A nanobody against a YceI-like protein from Polyangiaceae

The binder covers a patch of helices and loops on a lipid/polyisoprenoid-binding YceI-like domain-containing protein, where greasy side chains lie beside charged ones. All structures and binding effects here are predicted by computer, not measured in a laboratory.

Target: MAELNLDPAASRLTLRTRAAGMLARLAHDLELEAKHLRGHARVEGDTWTAELQIPVESLSVAGTLRGERLDPSALSASDRGEIERRVRDEVLRGTQEVKIQASGRTRTRAEVRIVLQGAETRLSAALDTREGPGGALTVSGSCRLSLRDLKIAEIKGPLGAFKIRDDVEVRFDITLRPTST

Starting nanobody: QVQLVESGGGSVQAGGSLRLSCAASGYISSIFLMGWFRQAPGKEREGVAALIVSTGETYYADSVKGRFTVSLDNAKNTVYLQMNSLKPEDTALYYCAALERRSRSLSSPGEIMYWGQGTQVTVSA

Co-folded model of the target and the binder:
Amino acid sequence: MAELNLDPAASRLTLRTRAAGMLARLAHDLELEAKHLRGHARVEGDTWTAELQIPVESLSVAGTLRGERLDPSALSASDRGEIERRVRDEVLRGTQEVKIQASGRTRTRAEVRIVLQGAETRLSAALDTREGPGGALTVSGSCRLSLRDLKIAEIKGPLGAFKIRDDVEVRFDITLRPTST
Amino acid sequence: QVQLVESGGGSVQAGGSLRLSCAASGYISSIFLMGWFRQAPGKEREGVAALIVSTGETYYADSVKGRFTVSLDNAKNTVYLQMNSLKPEDTALYYCAALERRSRSLSSPGEIMYWGQGTQVTVSA
């Protein structure tokens, strides 16, 4: 059995939100990035378990989206700060961290349980797992997350002129390193 | 302070047309967007059509595209909603709205929204 820890400096998790509605073009499609991820995994052959924690305070705006293109300079520092504050205080309403439990019988698919305060959802994600030097693993993939399944209230602009789509795209690229030399 | 006064509502048979007017008065120099919202019984208020005052760029709900046209008469500070090919599902209380620009933060704007009292539109089958 191998035990591995997540390397925060070599791991990324992003979320992409899209607006809909009459005034959607005045709302921003956004990429958010989770920083200071923590986690560990246990691996026995092809069977594995993992736990990850995402500090809510580490969610930051990476930029705006135009289609699939990220524009990291489109928002002022003030606008970024206000969006980040509202995500923490109004959308996630004081939650300190998001807990993720994952497991699999192969290294190509994860069964994922996401826990947010008093809500949870389960989903499956395809993984691209690669071995690196020193027993390191790089795991990448994407999935779609329903805000409603996590009991997150619908995010609306003024009087519903726009709203954030329920399906949020999650992208991840996680590096795990053995806990011993 | 901004005041908005709607007019032009009424009853019409399906396939008919109506034109709503909304006259704006008061301190209107900072108004960024003007438009129309509607609320049907038992439903939430929804956006119908809007325009950006400075550019004239227009926005429409998918349900009204091709049937409704929003326009602005700058000289009269009046926004219009031309509603053609009306359907029973267009029956609602129609509100004029104006949005004052305060901040560029999009998802949590510091904008101030001014509302008219509404004008009823009823479309009979």
């Amino acid at each position: 059995m191998a035990e591995l820890n997540l390397d925060p400096a070599a791991s990324r998790l992003t979320l992409r939100t899209r607006a809909a509605g009459m005034l959607a073009r005045l709302a921003h499609d956004l990429e958010l990035e989770a920083k200071h991820l923590r986690g560990h995994a246990r691996v026995e052959g092809d069977t594995w378990t993992a736990e990850l924690q995402i500090p809510v305070e580490s969610l930051s705006v990476a930029g705006t989206l135009r289609g699939e293109r990220l524009d990291p300079s489109a928002l002022s520092a003030s606008d970024r700060g206000e969006i980040e504050r509202r995500v923490r205080d109004e959308v996630l309403r004081g939650t300190q961290e998001v807990k993720i439990q994952a497991s699999g019988r192969t290294r190509t698919r994860a069964e994922v349980r996401i826990v947010l305060q008093g809500a949870e959802t389960r989903l499956s994600a395809a993984l691209d797992t690669r071995e690196g030097p020193g027993g390191a693993l790089t795991v990448s993939g994407s999935c779609r997350l329903s805000l409603r399944d996590l009991k997150i209230a619908e995010i609306k602009g003024p009087l519903g002129a726009f709203k954030i789509r329920d399906d949020v795209e999650v992208r991840f690229d996680i590096t795990l390193r053995p806990t011993s030399t | 302070q901004v005041q908005l006064v709607e007019s032009g509502g009424g009853s019409v048979q399906a396939g008919g047309s109506l034109r709503l007017s909304c006259a704006a008065s008061g301190y209107i120099s900072s108004i960024f967007l003007m438009g129309w919202f509607r609320q049907a019984p038992g439903k939430e208020r929804e956006g119908v059509a809007a325009l950006i005052v400075s550019t004239g760029e227009t926005y429409y709900a998918d349900s009204v595209k091709g049937r409704f046209t929003v326009s602005l008469d700058n000289a009269k500070n009046t926004v219009y909603l031309q509603m053609n090919s009306l359907k029973p599902e267009d029956t609602a209380l129609y509100y004029c709205a104006a949005l004052e620009r305060r901040s560029r933060s999009l998802s949590s704007p510091g904008e101030i929204m001014y509302w008219g009292q509404g004008t009823q539109v009823t479309v009979s089958a």

Numbering is sequential along each chain, with no antibody scheme. Substitutions are always in the binder. Each mutant is made from and compared with the current lead, initially the starting nanobody.

Q: CDR3's M113 grazes target P158. What does M113->T do to the interaction?

A: It is predicted to tighten it, and this mutant becomes the lead. T113 rests against target L159, as does binder A97. A short, branched side chain may fit this hydrophobic loop more neatly.

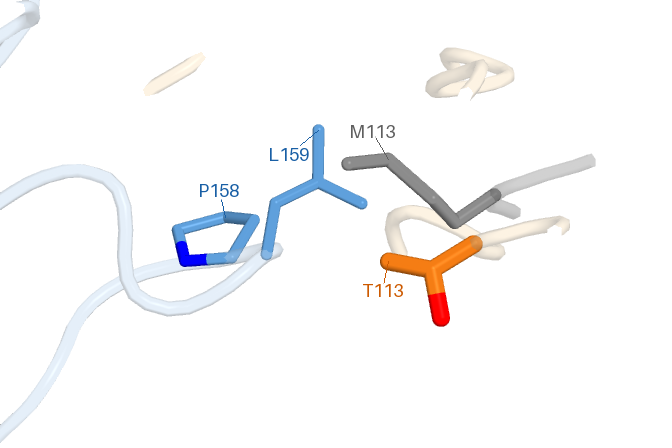
M113->T near target P158 and L159, with the old side chain gray, the new one orange and target residues blue. Dashes in these pictures mark polar contacts in a single prediction; the description keeps to bonds found in a majority of the models.

Q: In CDR3, S107 touches target H28 and S108 hydrogen-bonds to target D79. Would S107->E/S108->T make binding worse or better?

A: Neither, by prediction, so the lead stays. E107 hydrogen-bonds to target H28 and R86, but T108 only brushes target D79 and E82. Gain and loss may cancel.

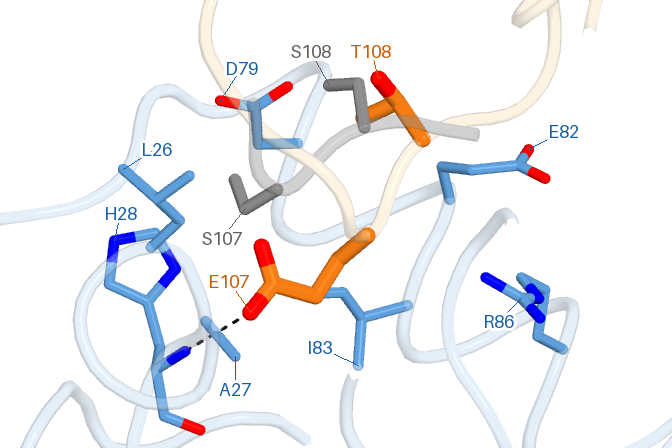
S107->E/S108->T near target H28, D79, E82 and R86.

Q: CDR3's R104 has no steady contact, while P109 lies against target E82 and R86. Should R104->S/P109->R raise or lower binding?

A: Binding likely stays unchanged, and neither substitution is kept. S104 also finds no steady partner, and R109 only skims target R86 and E90.

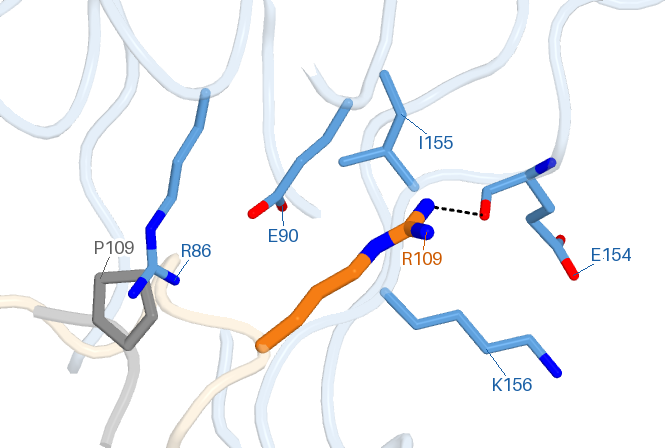
P109->R near target R86 and E90, with the old binder laid onto the new pose.

Q: CDR2's Y59 lies against target L23, R25 and L26, and CDR3's L106 against target L26. What does Y59->E/L106->I do?

A: It greatly loosens the predicted interaction and is dropped. The mutant cannot be placed reliably on the target. Putting a charge beside two leucines is a plausible cause, though I106 may contribute.

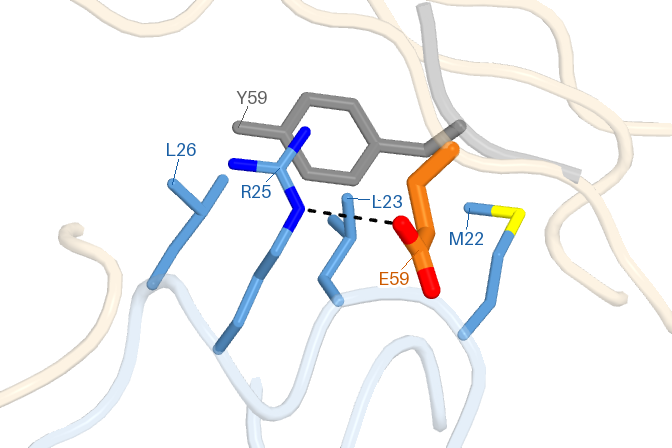
Y59->E near target L23, R25 and L26.

Q: S107 touches target H28, and CDR3's E111 touches target P158. Would S107->E/E111->H make binding worse or better?

A: Better, by prediction, and both are carried forward. E107 reaches target A27 and I83, hydrogen-bonds to the side chain and backbone of target H28, and makes a backbone hydrogen bond with target R86. H111 stays against target P158, where a ring may suit better than a carboxylate. Neither substitution is tested alone, so the credit belongs to the pair.

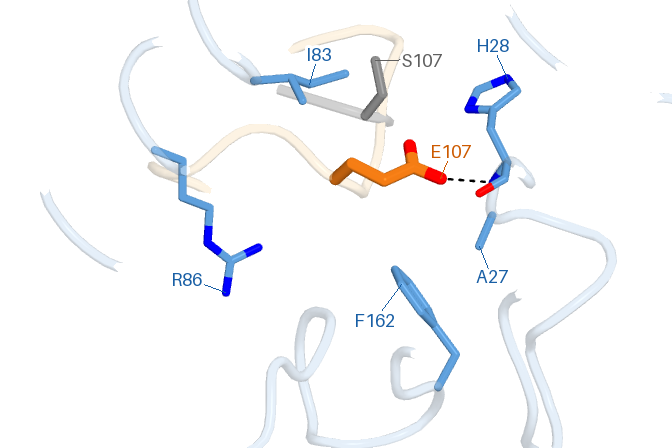
S107->E near target A27, H28, I83 and R86, with the old binder laid onto the new pose.

Q: S108 now grazes target D79, E82 and I83, and P109 grazes target E82, R85 and E90. Should S108->T/P109->S raise or lower binding?

A: Raise it, most likely, making this the new lead. T108 settles against target D79 and E82, S109 hydrogen-bonds to target E82, and binder S105 gains hydrogen bonds to target D79. Small hydroxyl side chains seem to suit this acidic helix face, although T108 gave no net gain in its earlier pairing.

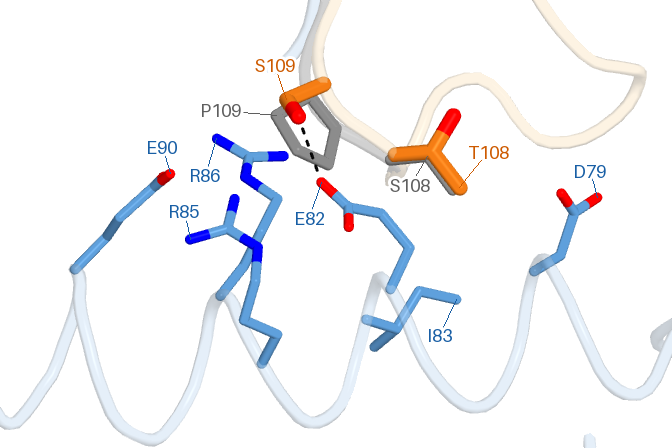
S108->T/P109->S near target D79, E82 and R86.

Q: T108 rests on target D79 and E82, and S109 hydrogen-bonds to target E82. What does T108->K/S109->T do?

A: It sharply loosens the modelled interaction, so the lead stands. K108 hydrogen-bonds to target S78 and T109 to target E82 and R85, but binder S105 loses its bonds to target D79. The extra bulk may shift the loop, costing more than the new bonds repay.

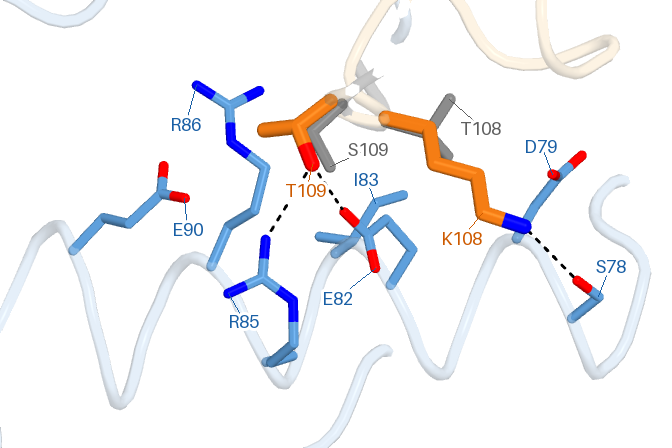
T108->K/S109->T near target S78, E82 and R85.

Q: CDR3's L99 leans on target P158. Would L99->Y make binding worse or better?

A: Much worse, by prediction, and it is discarded. Y99 touches target P158 and L159, but binder T58 and S105 lose their hydrogen bonds to target R25 and D79, respectively. The large ring may nudge the binder out of position.

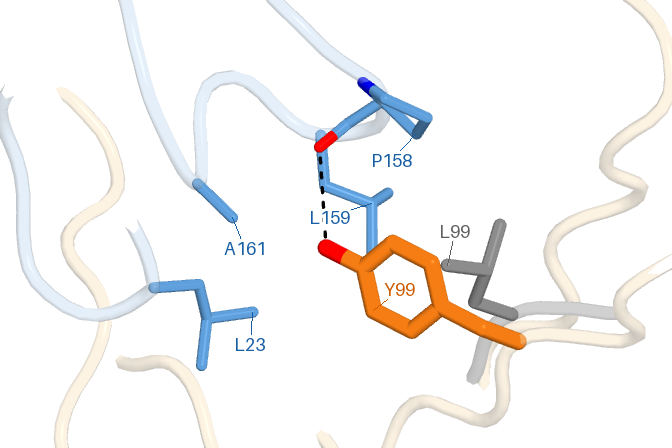
L99->Y near target P158 and L159.

Q: CDR3's S105 hydrogen-bonds to target D79 through both side chain and backbone. Should S105->N raise or lower binding?

A: Lower it, most likely, so serine stays. N105 reaches target H28 and L75 and still bonds to target D79, but the backbone bond goes, as do CDR2 contacts from I52 and T58. Serine's small size probably lets the backbone approach the acid.

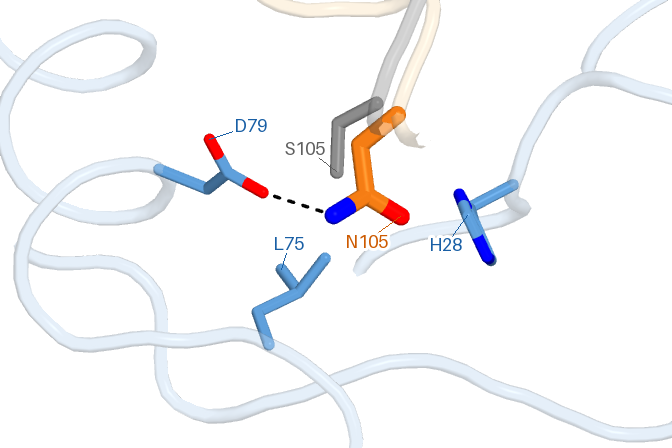
S105->N near target H28, L75 and D79.

Q: CDR3's A98 grazes target L159, while E107 bonds to target H28 and R86 and touches target A27, I83 and F162. What does A98->I/E107->Y do?

A: It is predicted to loosen the interaction and is not kept. I98 still only grazes target L159. Y107 reaches target L30 and I164 but loses the bond to the target H28 side chain, and binder I52, T58 and S105 also lose contacts. Added hydrophobic bulk seems a poor trade, though either substitution could be responsible.

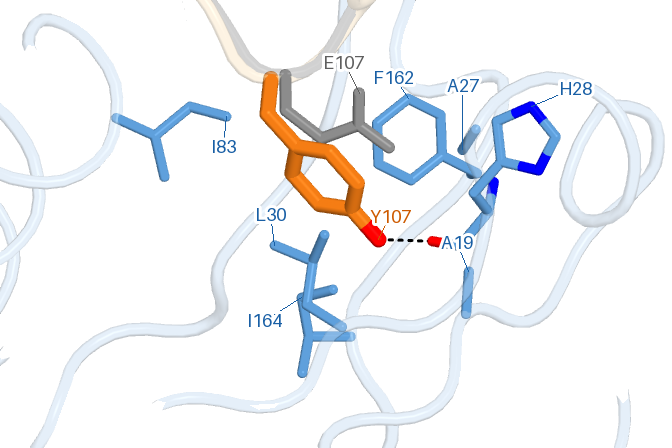
E107->Y near target H28, L30, F162 and I164.

Q: CDR1's L33 touches target L23, and CDR2's I52 touches target L26. Would L33->N/I52->V make binding worse or better?

A: Far worse, by prediction, and the lead is unchanged. No dependable binding pose emerges. One side chain turns polar and the other shrinks, probably weakening the hydrophobic cover over the target leucines.

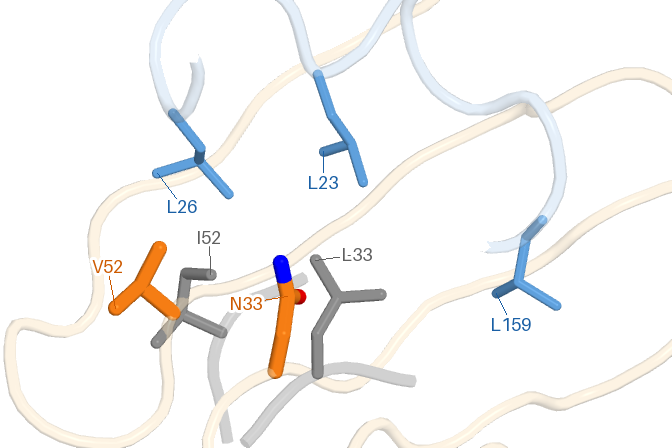
L33->N/I52->V near target L23 and L26.

Q: H111 sits against target P158. Should H111->M raise or lower binding?

A: It is expected to lower it greatly, so histidine stays. M111 still touches target P158, so the local contact explains little. Binder I52, T58 and S105 lose contacts, suggesting that histidine helps set the overall pose.

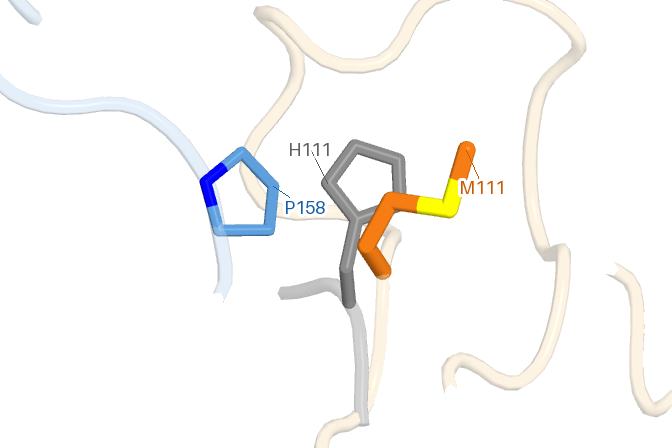
H111->M near target P158.

Q: CDR2's A50 touches target M22, and T113 touches target L159. What does A50->G/T113->L do?

A: It severely loosens the predicted interaction and is dropped. The pose becomes too uncertain to read contacts from. Glycine removes a methyl group beside target M22, and leucine may crowd a spot where threonine outperforms methionine; either could matter.

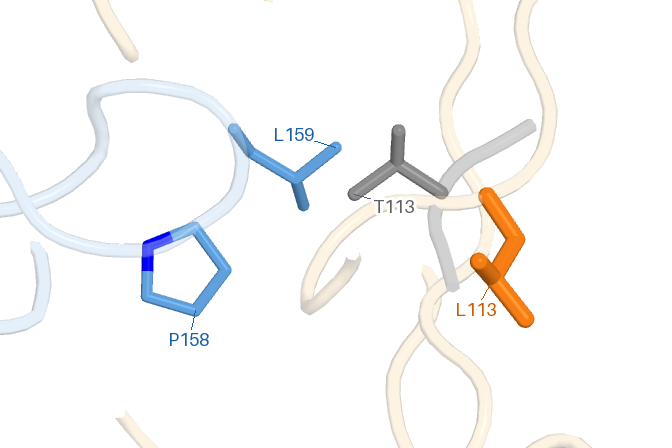
T113->L near target P158 and L159, with the mutant laid onto the earlier design's pose.

Q: CDR1's F32 only brushes target L26. Would F32->L make binding worse or better?

A: Worse, by prediction, so phenylalanine stays. L32 has no steady target contact. Losing so light a touch hardly explains the result; the ring may support the binder's own loops.

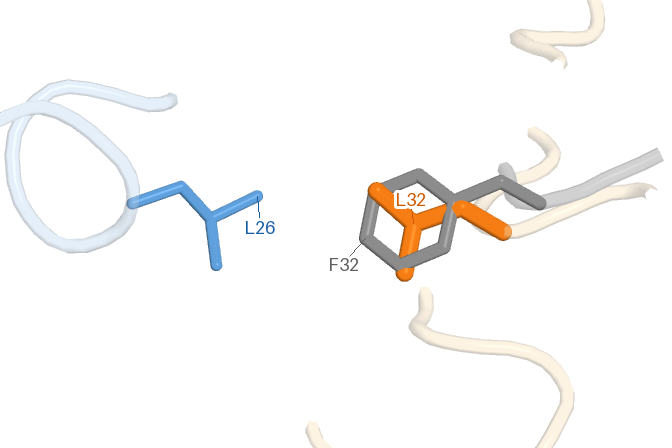
F32->L near target L26.

Q: Y59 lies against target L23, R25 and L26. Should Y59->F raise or lower binding?

A: Neither; predicted binding holds, and the lead keeps tyrosine. F59 touches the same residues, suggesting that the ring matters and the hydroxyl is dispensable.

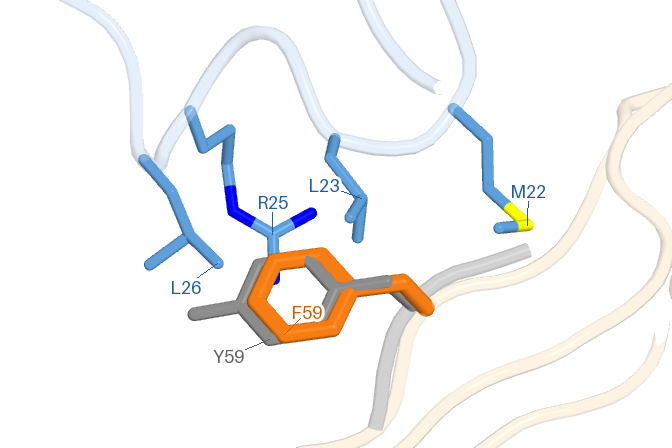
Y59->F near target L23, R25 and L26.

Q: L99 leans on target P158, and S109 hydrogen-bonds to target E82. What does L99->V/S109->D do?

A: It greatly loosens the modelled interaction and is not kept. V99 touches target L159 instead of P158. D109 forms a salt bridge with target R86 but lies near the like charge of target E90, and binder S105 loses its bonds to target D79. Repulsion, the shorter valine or both may be to blame.

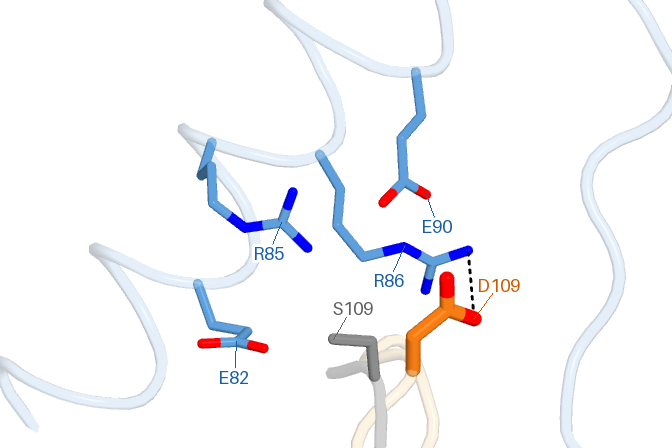
S109->D near target E82, R86 and E90.

The best design overall carries S107->E/S108->T/P109->S/E111->H/M113->T, all in CDR3. It is predicted to bind far better than the start, with a confidently modelled interface.

Final nanobody: QVQLVESGGGSVQAGGSLRLSCAASGYISSIFLMGWFRQAPGKEREGVAALIVSTGETYYADSVKGRFTVSLDNAKNTVYLQMNSLKPEDTALYYCAALERRSRSLETSGHITYWGQGTQVTVSA

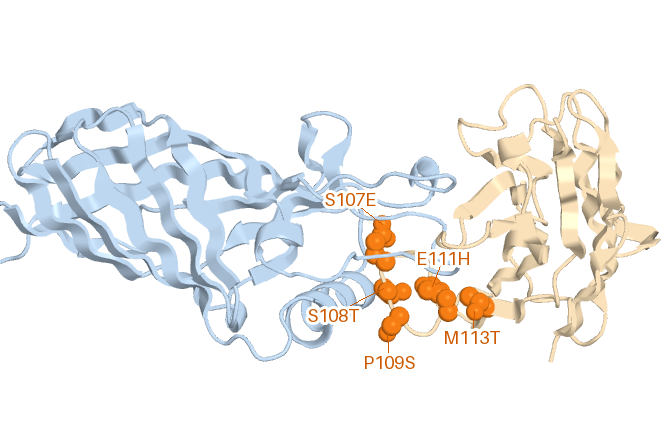
The whole final complex, with the target pale blue, the binder pale orange and side chains that differ from the start as orange spheres.

The predictions favor hydrophobic cover for target M22, L23 and L26, supplied by binder L33, A50, I52 and L106 and an aromatic ring at 59. They favor a close fit around target P158 and L159, using binder L99, H111 and a compact T113, backed by framework F37 and W115. Binder E44 and E57 form salt bridges with target K156 and R25 in the model, though neither is varied.

Along the polar surface, the predictions favor binder E107 against target H28, and small hydroxyl side chains at binder 105, 108 and 109 facing target D79 and E82. They disfavor extra bulk at binder 99 or 105, methionine at 111 and leucine at 32. Judging from paired substitutions, it also seems best to avoid shrinking the hydrophobic cover or making it polar. New local contacts repeatedly accompany weaker predicted binding when the hydrogen bonds from binder S105 to target D79, or from binder T58 to target R25, are lost.